# Tuning a nanobody against ribosomal protein S30

The target is a Chloroflexota protein annotated as 30S ribosomal protein S30, and the sequence used here may be a single domain of it. The site combines one face of a helix, where charged residues surround a valine, with an extended stretch near the N-terminus.

Target sequence: MTDEMPFEFEFHNEIDNLDDGLRDRAEERLVRLTKGHQDLIGASISLEPLVRAETVFLYRARVVAYVRPRNIVGVEKADTPEGALKGALDAVERQLRAKRDALHKPWERPDSGREAREQGGEVE

Starting nanobody (VHH): DVQLQASGGGSVQAGGSLRLSCVASQNVEDFILLGWYRQVPGSQRERVALILNGIPSYAGSVEGRFTISRDNAKNSIYLQMNNLKPEDSAVYYCRAIYEGTYWGQGTQVTVSS

This is the structural model for those sequences.
Amino acid sequence: MTDEMPFEFEFHNEIDNLDDGLRDRAEERLVRLTKGHQDLIGASISLEPLVRAETVFLYRARVVAYVRPRNIVGVEKADTPEGALKGALDAVERQLRAKRDALHKPWERPDSGREAREQGGEVE
Amino acid sequence: DVQLQASGGGSVQAGGSLRLSCVASQNVEDFILLGWYRQVPGSQRERVALILNGIPSYAGSVEGRFTISRDNAKNSIYLQMNNLKPEDSAVYYCRAIYEGTYWGQGTQVTVSS
């Protein structure tokens, strides 16, 4: 691998004339989530138009956050590229924060079927 | 609001060296990301060297030739570029991420064969 930069970041855009600032803001938001933690090591973003009858009617964003042991995925559709990306990032952030909370307070989790808790089935 | 002032670009023959500087308007010690990017016309900006959460790293194409450093007393980051090659020619930008993302103005680096 020729690029060994920390926080691997890929941005795959299929939307014409997209504002370069959107890529920068997405990267910034994800980088900020790394502060004080070592779990988020990169991300990949895909942004595409949804077409019906040759007309764009929505946009879809998919954000894959590289988080050990399993990646976190957020997907959102919206009527603007900015809205779709924001929603996908919101979903990733919510999931990441929940995972981090579980590592700090496992005793407060309901019987949700988490990995170790799934082996116990319904957490007593 | 953070302002970044980049300088140190210029023209140099292959094998030469340049040092880029970027002065921030406030203390850089707590910034999450500080770094250098470069862009050739018609291409996307690429990451060259970053200090992320205090840890420096480099693109493979510049590793061993470029060194990023930080001087917290001067609110500055630097890029020492040694053994320059024509493919290093680009506009170089410094970047900071703290409470937002901030870019310096570009500084042109031109490396002749």
């Amino acid at each position: 691998m020729t690029d060994e930069m920390p926080f691997e970041f890929e941005f795959h855009n299929e939307i014409d004339n997209l504002d370069d600032g959107l890529r920068d803001r997405a990267e910034e938001r994800l980088v900020r989530l790394t502060k004080g933690h070592q779990d988020l090591i990169g991300a990949s973003i895909s942004l595409e138009p949804l077409v019906r009858a040759e007309t764009v009617f929505l946009y879809r964003a998919r954000v894959v956050a590289y988080v050990r042991p399993r990646n976190i995925v957020g997907v959102e559709k919206a009527d603007t590229p900015e809205g779709a990306l924001k929603g996908a990032l919101d979903a990733v952030e919510r999931q990441l924060r929940a995972k981090r909370d579980a590592l700090h307070k496992p005793w407060e989790r309901p019987d949700s079927g988490r990995e170790a808790r799934e082996q116990g089935g319904e957490v007593e | 609001d953070v302002q970044l002032q980049a300088s140190g670009g210029g023209s140099v023959q292959a094998g030469g060296s340049l040092r880029l500087s970027c002065v921030a308007s406030q203390n850089v010690e707590d910034f999450i990301l500080l770094g250098w990017y470069r862009q050739v016309p018609g291409s996307q900006r690429e990451r060259v060297a970053l200090i992320l959460n205090g840890i420096p790293s480099y693109a493979g194409s510049v590793e061993g030739r470029f060194t990023i450093s930080r001087d917290n007393a001067k609110n500055s980051i630097y890029l020492q570029m040694n053994n320059l090659k024509p493919e290093d020619s680009a506009v170089y930008y410094c970047r900071a991420i703290y409470e937002g993302t901030y870019w310096g103005q570009g500084t042109q680096v031109t490396v002749s064969s």

All structures and binding outcomes here come from computer predictions, with nothing measured at the bench. Each variant is compared with its parent, the best design up to that point. Numbering runs sequentially along each chain and follows no antibody scheme, and residues belong to the nanobody unless marked as the target's.

## 1. Ile32Glu

Ile32Glu, in CDR1, reduces predicted binding. The isoleucine rests against target Val31, Arg32 and Lys35, while the glutamate variant cannot be placed reliably. An acid might seem a good match for those basic neighbours, but the position probably depends on nonpolar contact with the valine and their hydrocarbon stems.

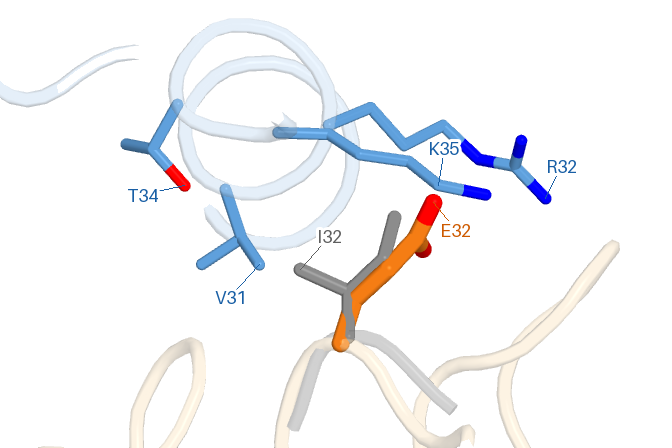
Ile32Glu beside target Val31, Arg32 and Lys35, with the old side chain gray, the new one orange and target residues blue. In every panel, a dashed line is a polar contact in that particular model; the discussion ignores those that don't recur across predictions.

## 2. Thr101Ser

With Thr101Ser in CDR3, predicted binding is essentially unchanged, and the parent stays. Both residues lie against target Glu28 and hydrogen-bond to it through their backbone, so threonine's extra methyl group appears to add little.

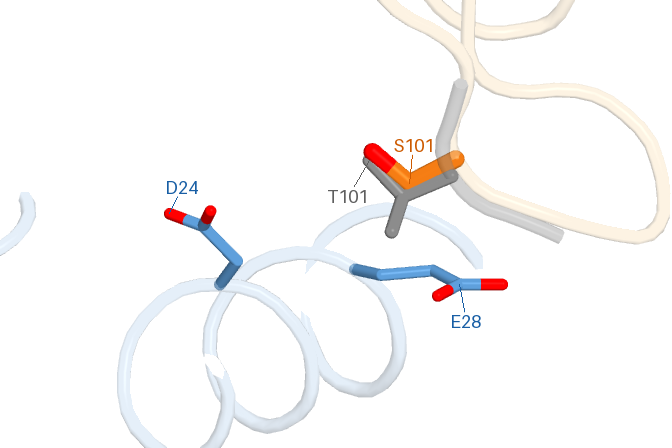
Thr101Ser with target Asp24 and Glu28.

## 3. Tyr58Gln and Tyr98Phe

Together, Tyr58Gln in CDR2 and Tyr98Phe in CDR3 improve the modelled interface, and both are carried forward. Tyr58 only grazes target Asp3 and Met5, and glutamine makes similarly faint contact along target Thr2 to Met5. Residue 98 keeps its backbone hydrogen bond to target Arg32, which needs no ring hydroxyl. These contacts do not clearly explain the gain, and this variant cannot separate the two changes.

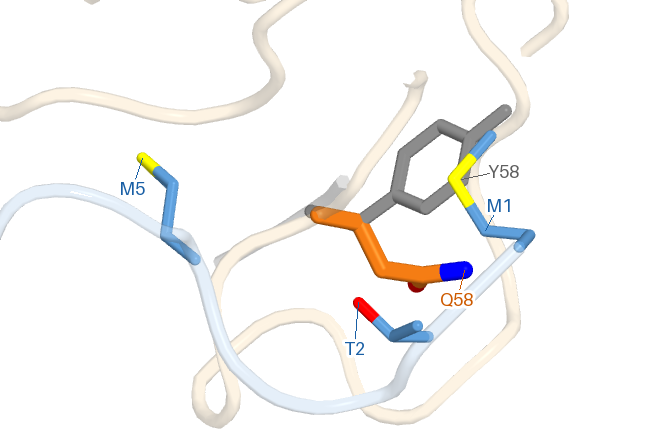
Tyr58Gln near target Met1, Thr2 and Met5.

## 4. Ile97Leu

The modelled interface deteriorates sharply with Ile97Leu in CDR3. Ile97 sits against target Glu28 and Val31 on the helix, and with leucine no convincing binding arrangement emerges. The two side chains have the same size but branch at different carbons, which suggests that shape matters here as well as hydrophobicity.

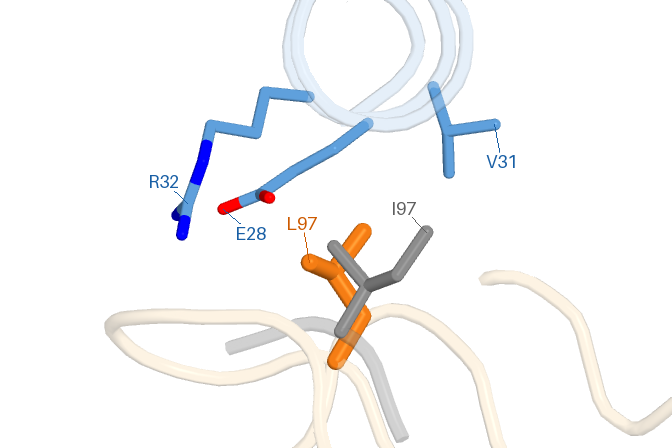
Ile97Leu with target Glu28, Val31 and Arg32.

## 5. Ser57Lys

Predicted binding is reduced by Ser57Lys in CDR2. Serine lies against target Pro6, whereas the lysine variant's position on the target is uncertain. Although target Asp3 and Glu4 offer negative charge nearby, a long side chain may be hard to fit so close to the target's chain.

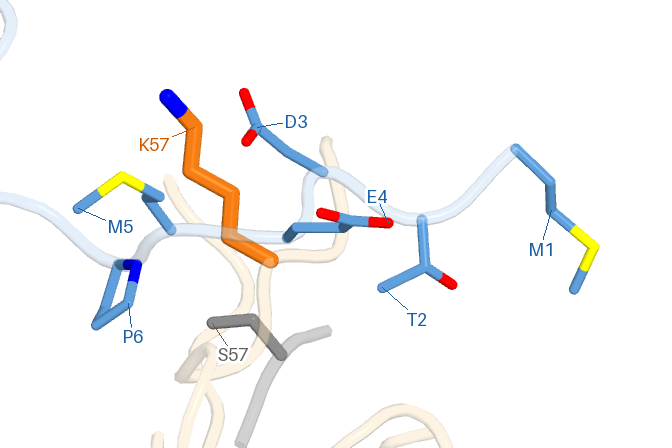
Ser57Lys alongside target residues Met1 to Pro6.

## 6. Pro56Phe

Pro56Phe, also in CDR2, improves predicted binding and becomes part of the parent. Proline hardly reaches target Thr2, while phenylalanine settles against target Met1. The backbone hydrogen bond from Phe98 to target Arg32 is lost. Contact between the ring and the methionine may outweigh that loss, or removing proline may let the loop adjust.

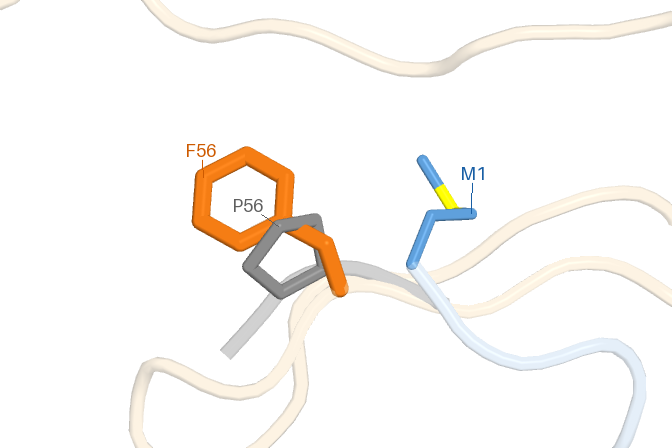
Pro56Phe next to target Met1.

## 7. Gln58Tyr

The reversion Gln58Tyr reduces predicted binding. In this parent, Gln58 contacts target Met1 and forms a main-chain hydrogen bond with the backbone of target Thr2. Tyrosine holds no lasting contact, and Leu50 comes away from target Met5, though Phe98 regains its bond to target Arg32. Glutamine therefore matters in this background, perhaps because it lets the two backbones approach.

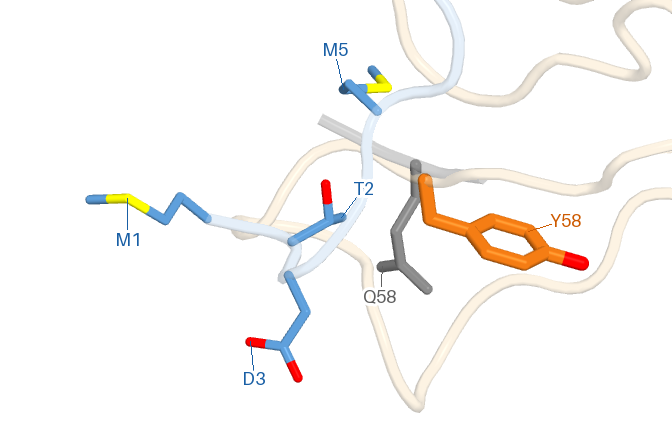
Gln58Tyr with target Met1, Thr2, Asp3 and Met5.

## 8. Leu33Ala

With Leu33Ala in CDR1, the modelled interface deteriorates. Leucine presses on target Val31, which alanine can only brush. Leu50 also loses target Met5, and a new hydrogen bond from Thr101 to target Glu28 does not compensate. The likely cost is poorer coverage of the helix's hydrophobic spot.

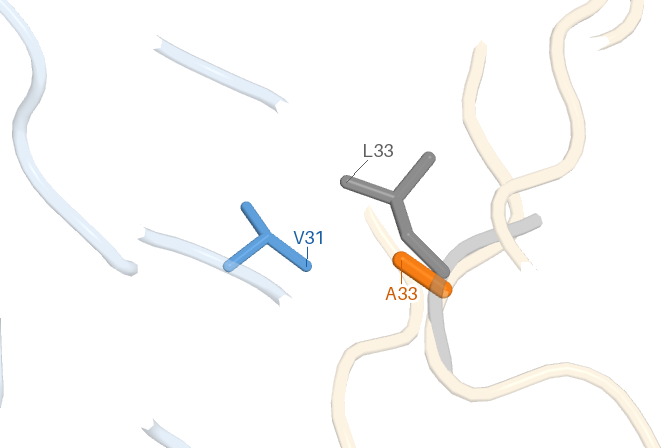
Leu33Ala facing target Val31.

## 9. Thr101Asn

Thr101Asn leaves predicted binding reduced. Asparagine keeps threonine's contact with target Glu28 and adds a hydrogen bond to target Asp24, which also gains a salt bridge from Arg95. The contacts do not account for the decline, a reminder that extra polar interactions need not make a better interface.

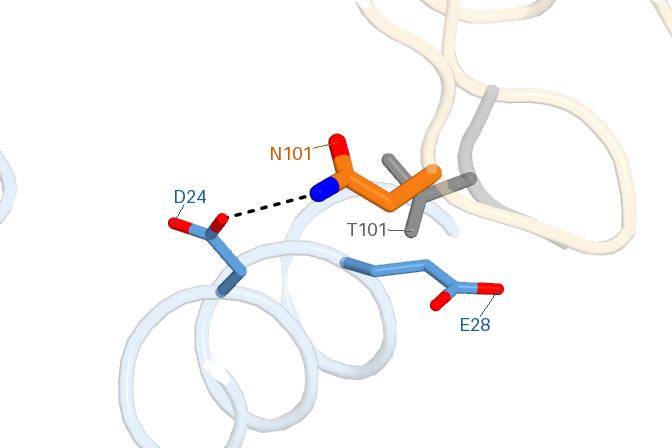
Thr101Asn near target Asp24 and Glu28.

## 10. Arg95Asn

Arg95Asn, in CDR3, greatly reduces predicted binding. Arginine forms a salt bridge with target Glu27 and a hydrogen bond to the backbone of target Asp24, and the variant yields no dependable model of the complex. Short, neutral asparagine presumably lacks both the reach and the charge for this acidic patch.

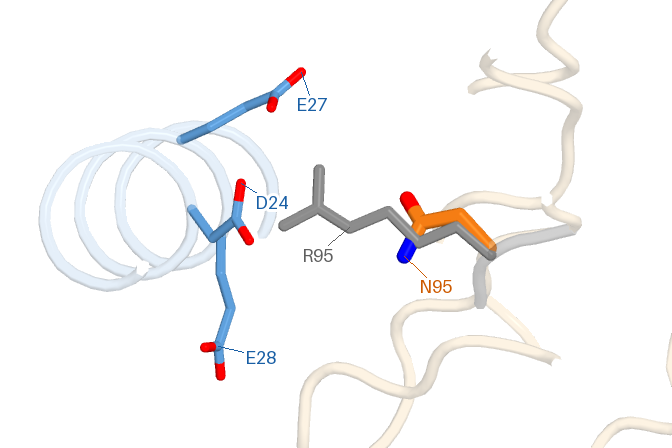
Arg95Asn overlaid on the parent's pose, with target Asp24, Glu27 and Glu28.

## 11. Asn53Arg and Ile97Thr

When Asn53Arg in CDR2 is combined with Ile97Thr, the modelled interface deteriorates severely. In the parent, Asn53 hydrogen-bonds to target Thr34 and Ile97 meets target Glu28 and Val31. The variant's placement is too uncertain to assign new contacts. Arginine may be unwelcome near target Lys35, and threonine offers less nonpolar surface, but either change or both could be responsible.

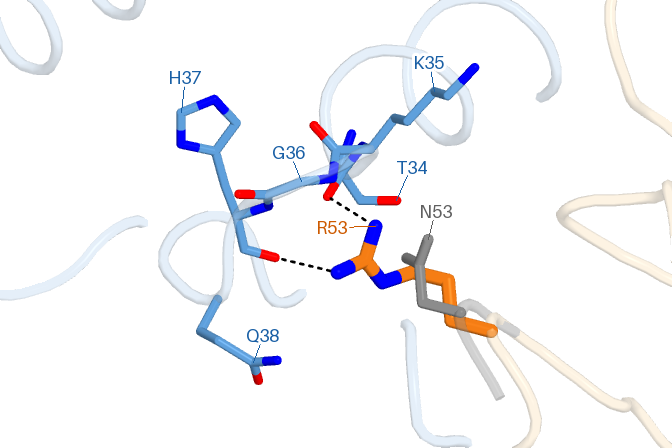
Asn53Arg beside target residues Thr34 to Gln38.

## 12. Ile97Glu

Predicted binding is strongly reduced with Ile97Glu. Isoleucine's fit against target Glu28 and Val31 gives way to a poorly defined complex. A carboxylate here would face another acid and a nonpolar side chain, so charge repulsion and the cost of burial probably add to a mismatch in shape.

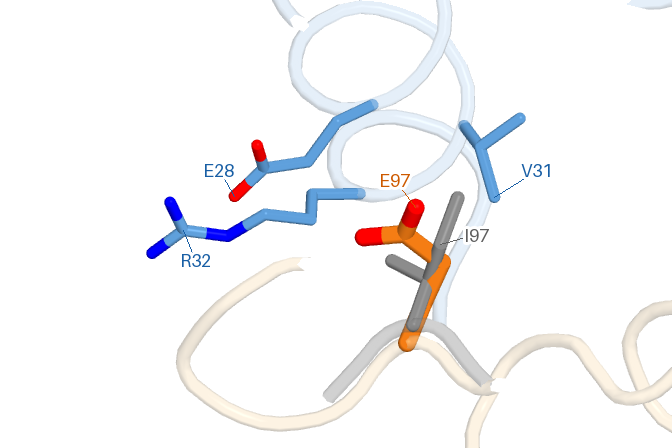
Ile97Glu superimposed on the parent's pose, with target Glu28, Val31 and Arg32.

## 13. Ser57Gly

Predicted binding is strongly improved with Ser57Gly, and this variant becomes the parent. Serine lies against target Met5 and Pro6, whereas glycine only skims them and target Glu4. The new contacts appear elsewhere: framework Tyr37 meets target Glu27, Leu50 reaches target Pro6, and Thr101 hydrogen-bonds to target Glu28. Losing the side chain, or gaining glycine's backbone freedom, plausibly lets the whole nanobody seat better.

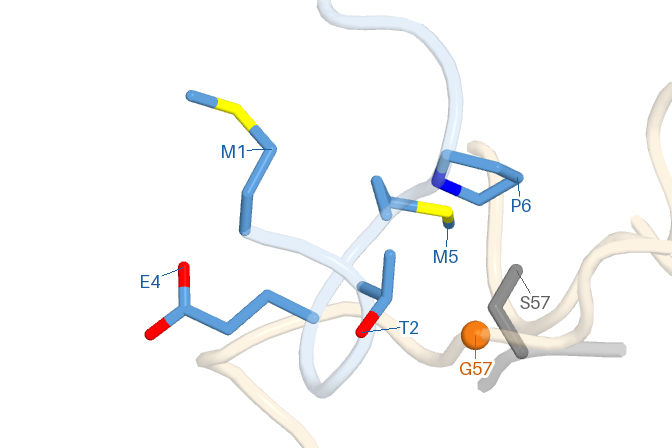
Ser57Gly with target Glu4, Met5 and Pro6.

## 14. Gly57Asn

Gly57Asn makes the modelled interface deteriorate markedly. Asparagine touches target Pro6 more firmly than glycine does, but Ile55 loses that same proline, Tyr37 stops packing against target Glu27, and Thr101 loses its bond to target Glu28. Taken with serine and lysine, this suggests that a side chain at 57 gets in the way of more useful contacts.

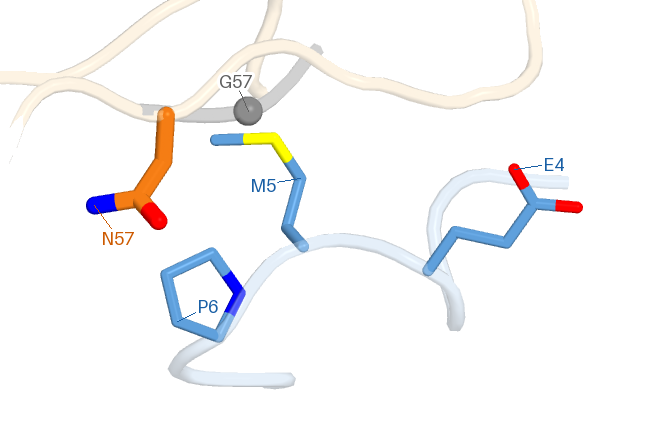
Gly57Asn near target Glu4, Met5 and Pro6.

## 15. Leu50Trp and Arg95Tyr

Pairing Leu50Trp in CDR2 with Arg95Tyr reduces predicted binding by a wide margin. The parent's Leu50 covers target Met5 and Pro6 while Arg95 engages target Asp24 and Glu27, and no trustworthy arrangement is found for the variant. Losing arginine could be enough, given Arg95Asn, so the effect of tryptophan alone remains unknown.

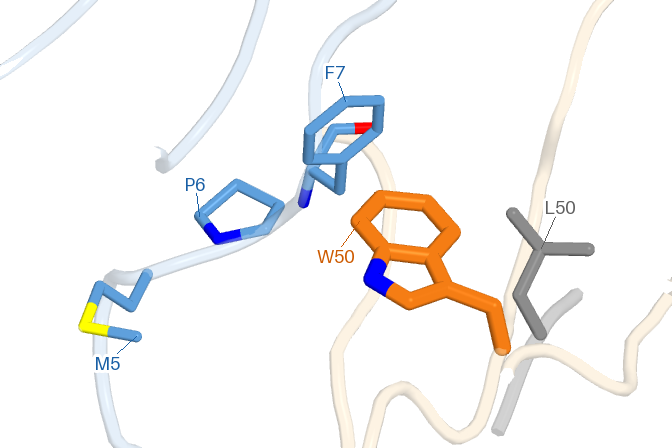
Leu50Trp beside target Met5, Pro6 and Phe7.

## 16. Thr101Ser

On the current parent, Thr101Ser again leaves predicted binding about the same, and threonine is retained. Threonine hydrogen-bonds to target Glu28, while serine rests against that residue and bonds to it through the backbone. Either small hydroxyl residue seems to serve.

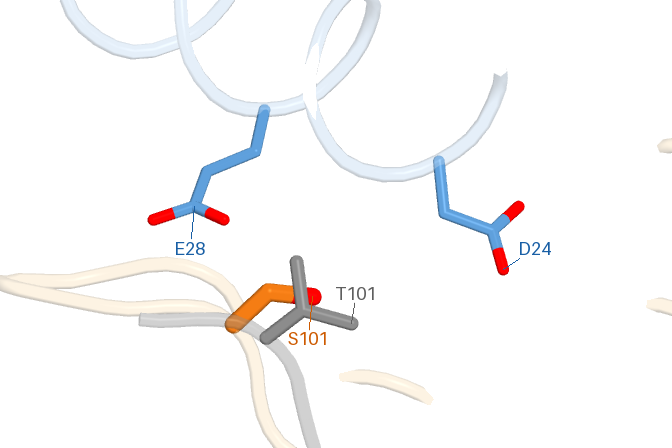
Thr101Ser shown with target Asp24 and Glu28.

## 17. Asn53Ala

Asn53Ala reduces predicted binding, so the parent stands. The hydrogen bond to target Thr34 disappears, alanine finds no stable partner, and the nanobody shifts. Ile55 loses target Pro6 and Ile97 loses target Val31. In exchange, Arg47 bonds to the backbone of target Pro6, Phe56 leans on that proline, and the Phe98 backbone bonds to target Arg32. Asn53 may thus help hold the nanobody in register on the helix.

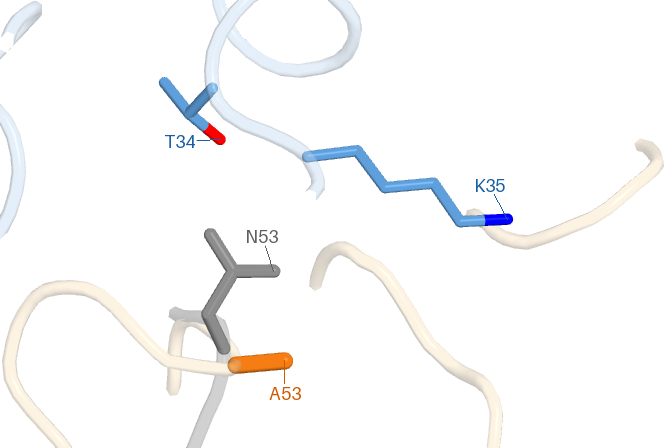
Asn53Ala with target Thr34 and Lys35.

## The resulting design

The best design overall is variant 13, which carries Pro56Phe, Ser57Gly, Tyr58Gln and Tyr98Phe. Its predicted binding is greatly improved over the start, and its interface is modelled with confidence.

Final sequence: DVQLQASGGGSVQAGGSLRLSCVASQNVEDFILLGWYRQVPGSQRERVALILNGIFGQAGSVEGRFTISRDNAKNSIYLQMNNLKPEDSAVYYCRAIFEGTYWGQGTQVTVSS

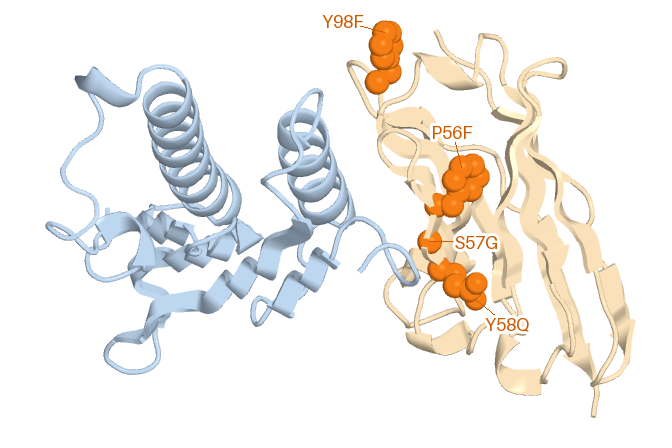
The final complex, with the target pale blue, the nanobody pale orange and side chains that differ from the start as orange spheres.

## What this target wants from a binder

On the helix, the predictions favor nonpolar cover around target Val31 from Ile32, Leu33 and Ile97, with isoleucine preferred even over leucine at 97. Polar partners flank that patch. The long, positive Arg95 pairs with target Glu27, Asn53 hydrogen-bonds to target Thr34, and threonine or serine at 101 meets target Glu28. Framework Tyr37 and Arg45 add hydrogen bonds to target Glu27 and Arg23 respectively, though neither is varied here.

Along target Met5 to Phe9, the final model relies on packing from Arg47, Leu50, Leu52 and Ile55. The predictions favor glycine at 57 and glutamine at 58, whose backbone ends up paired with that of target Met5. They also prefer phenylalanine to proline at 56, although its contact with target Met1 is not a firm part of the final interface. Tyr98Phe is never assessed alone.

The changes they disfavor are glutamate at 32 or 97, trimming 33 or 53 to alanine, replacing Arg95, tyrosine at 58, asparagine at 101, and every side chain tried at 57.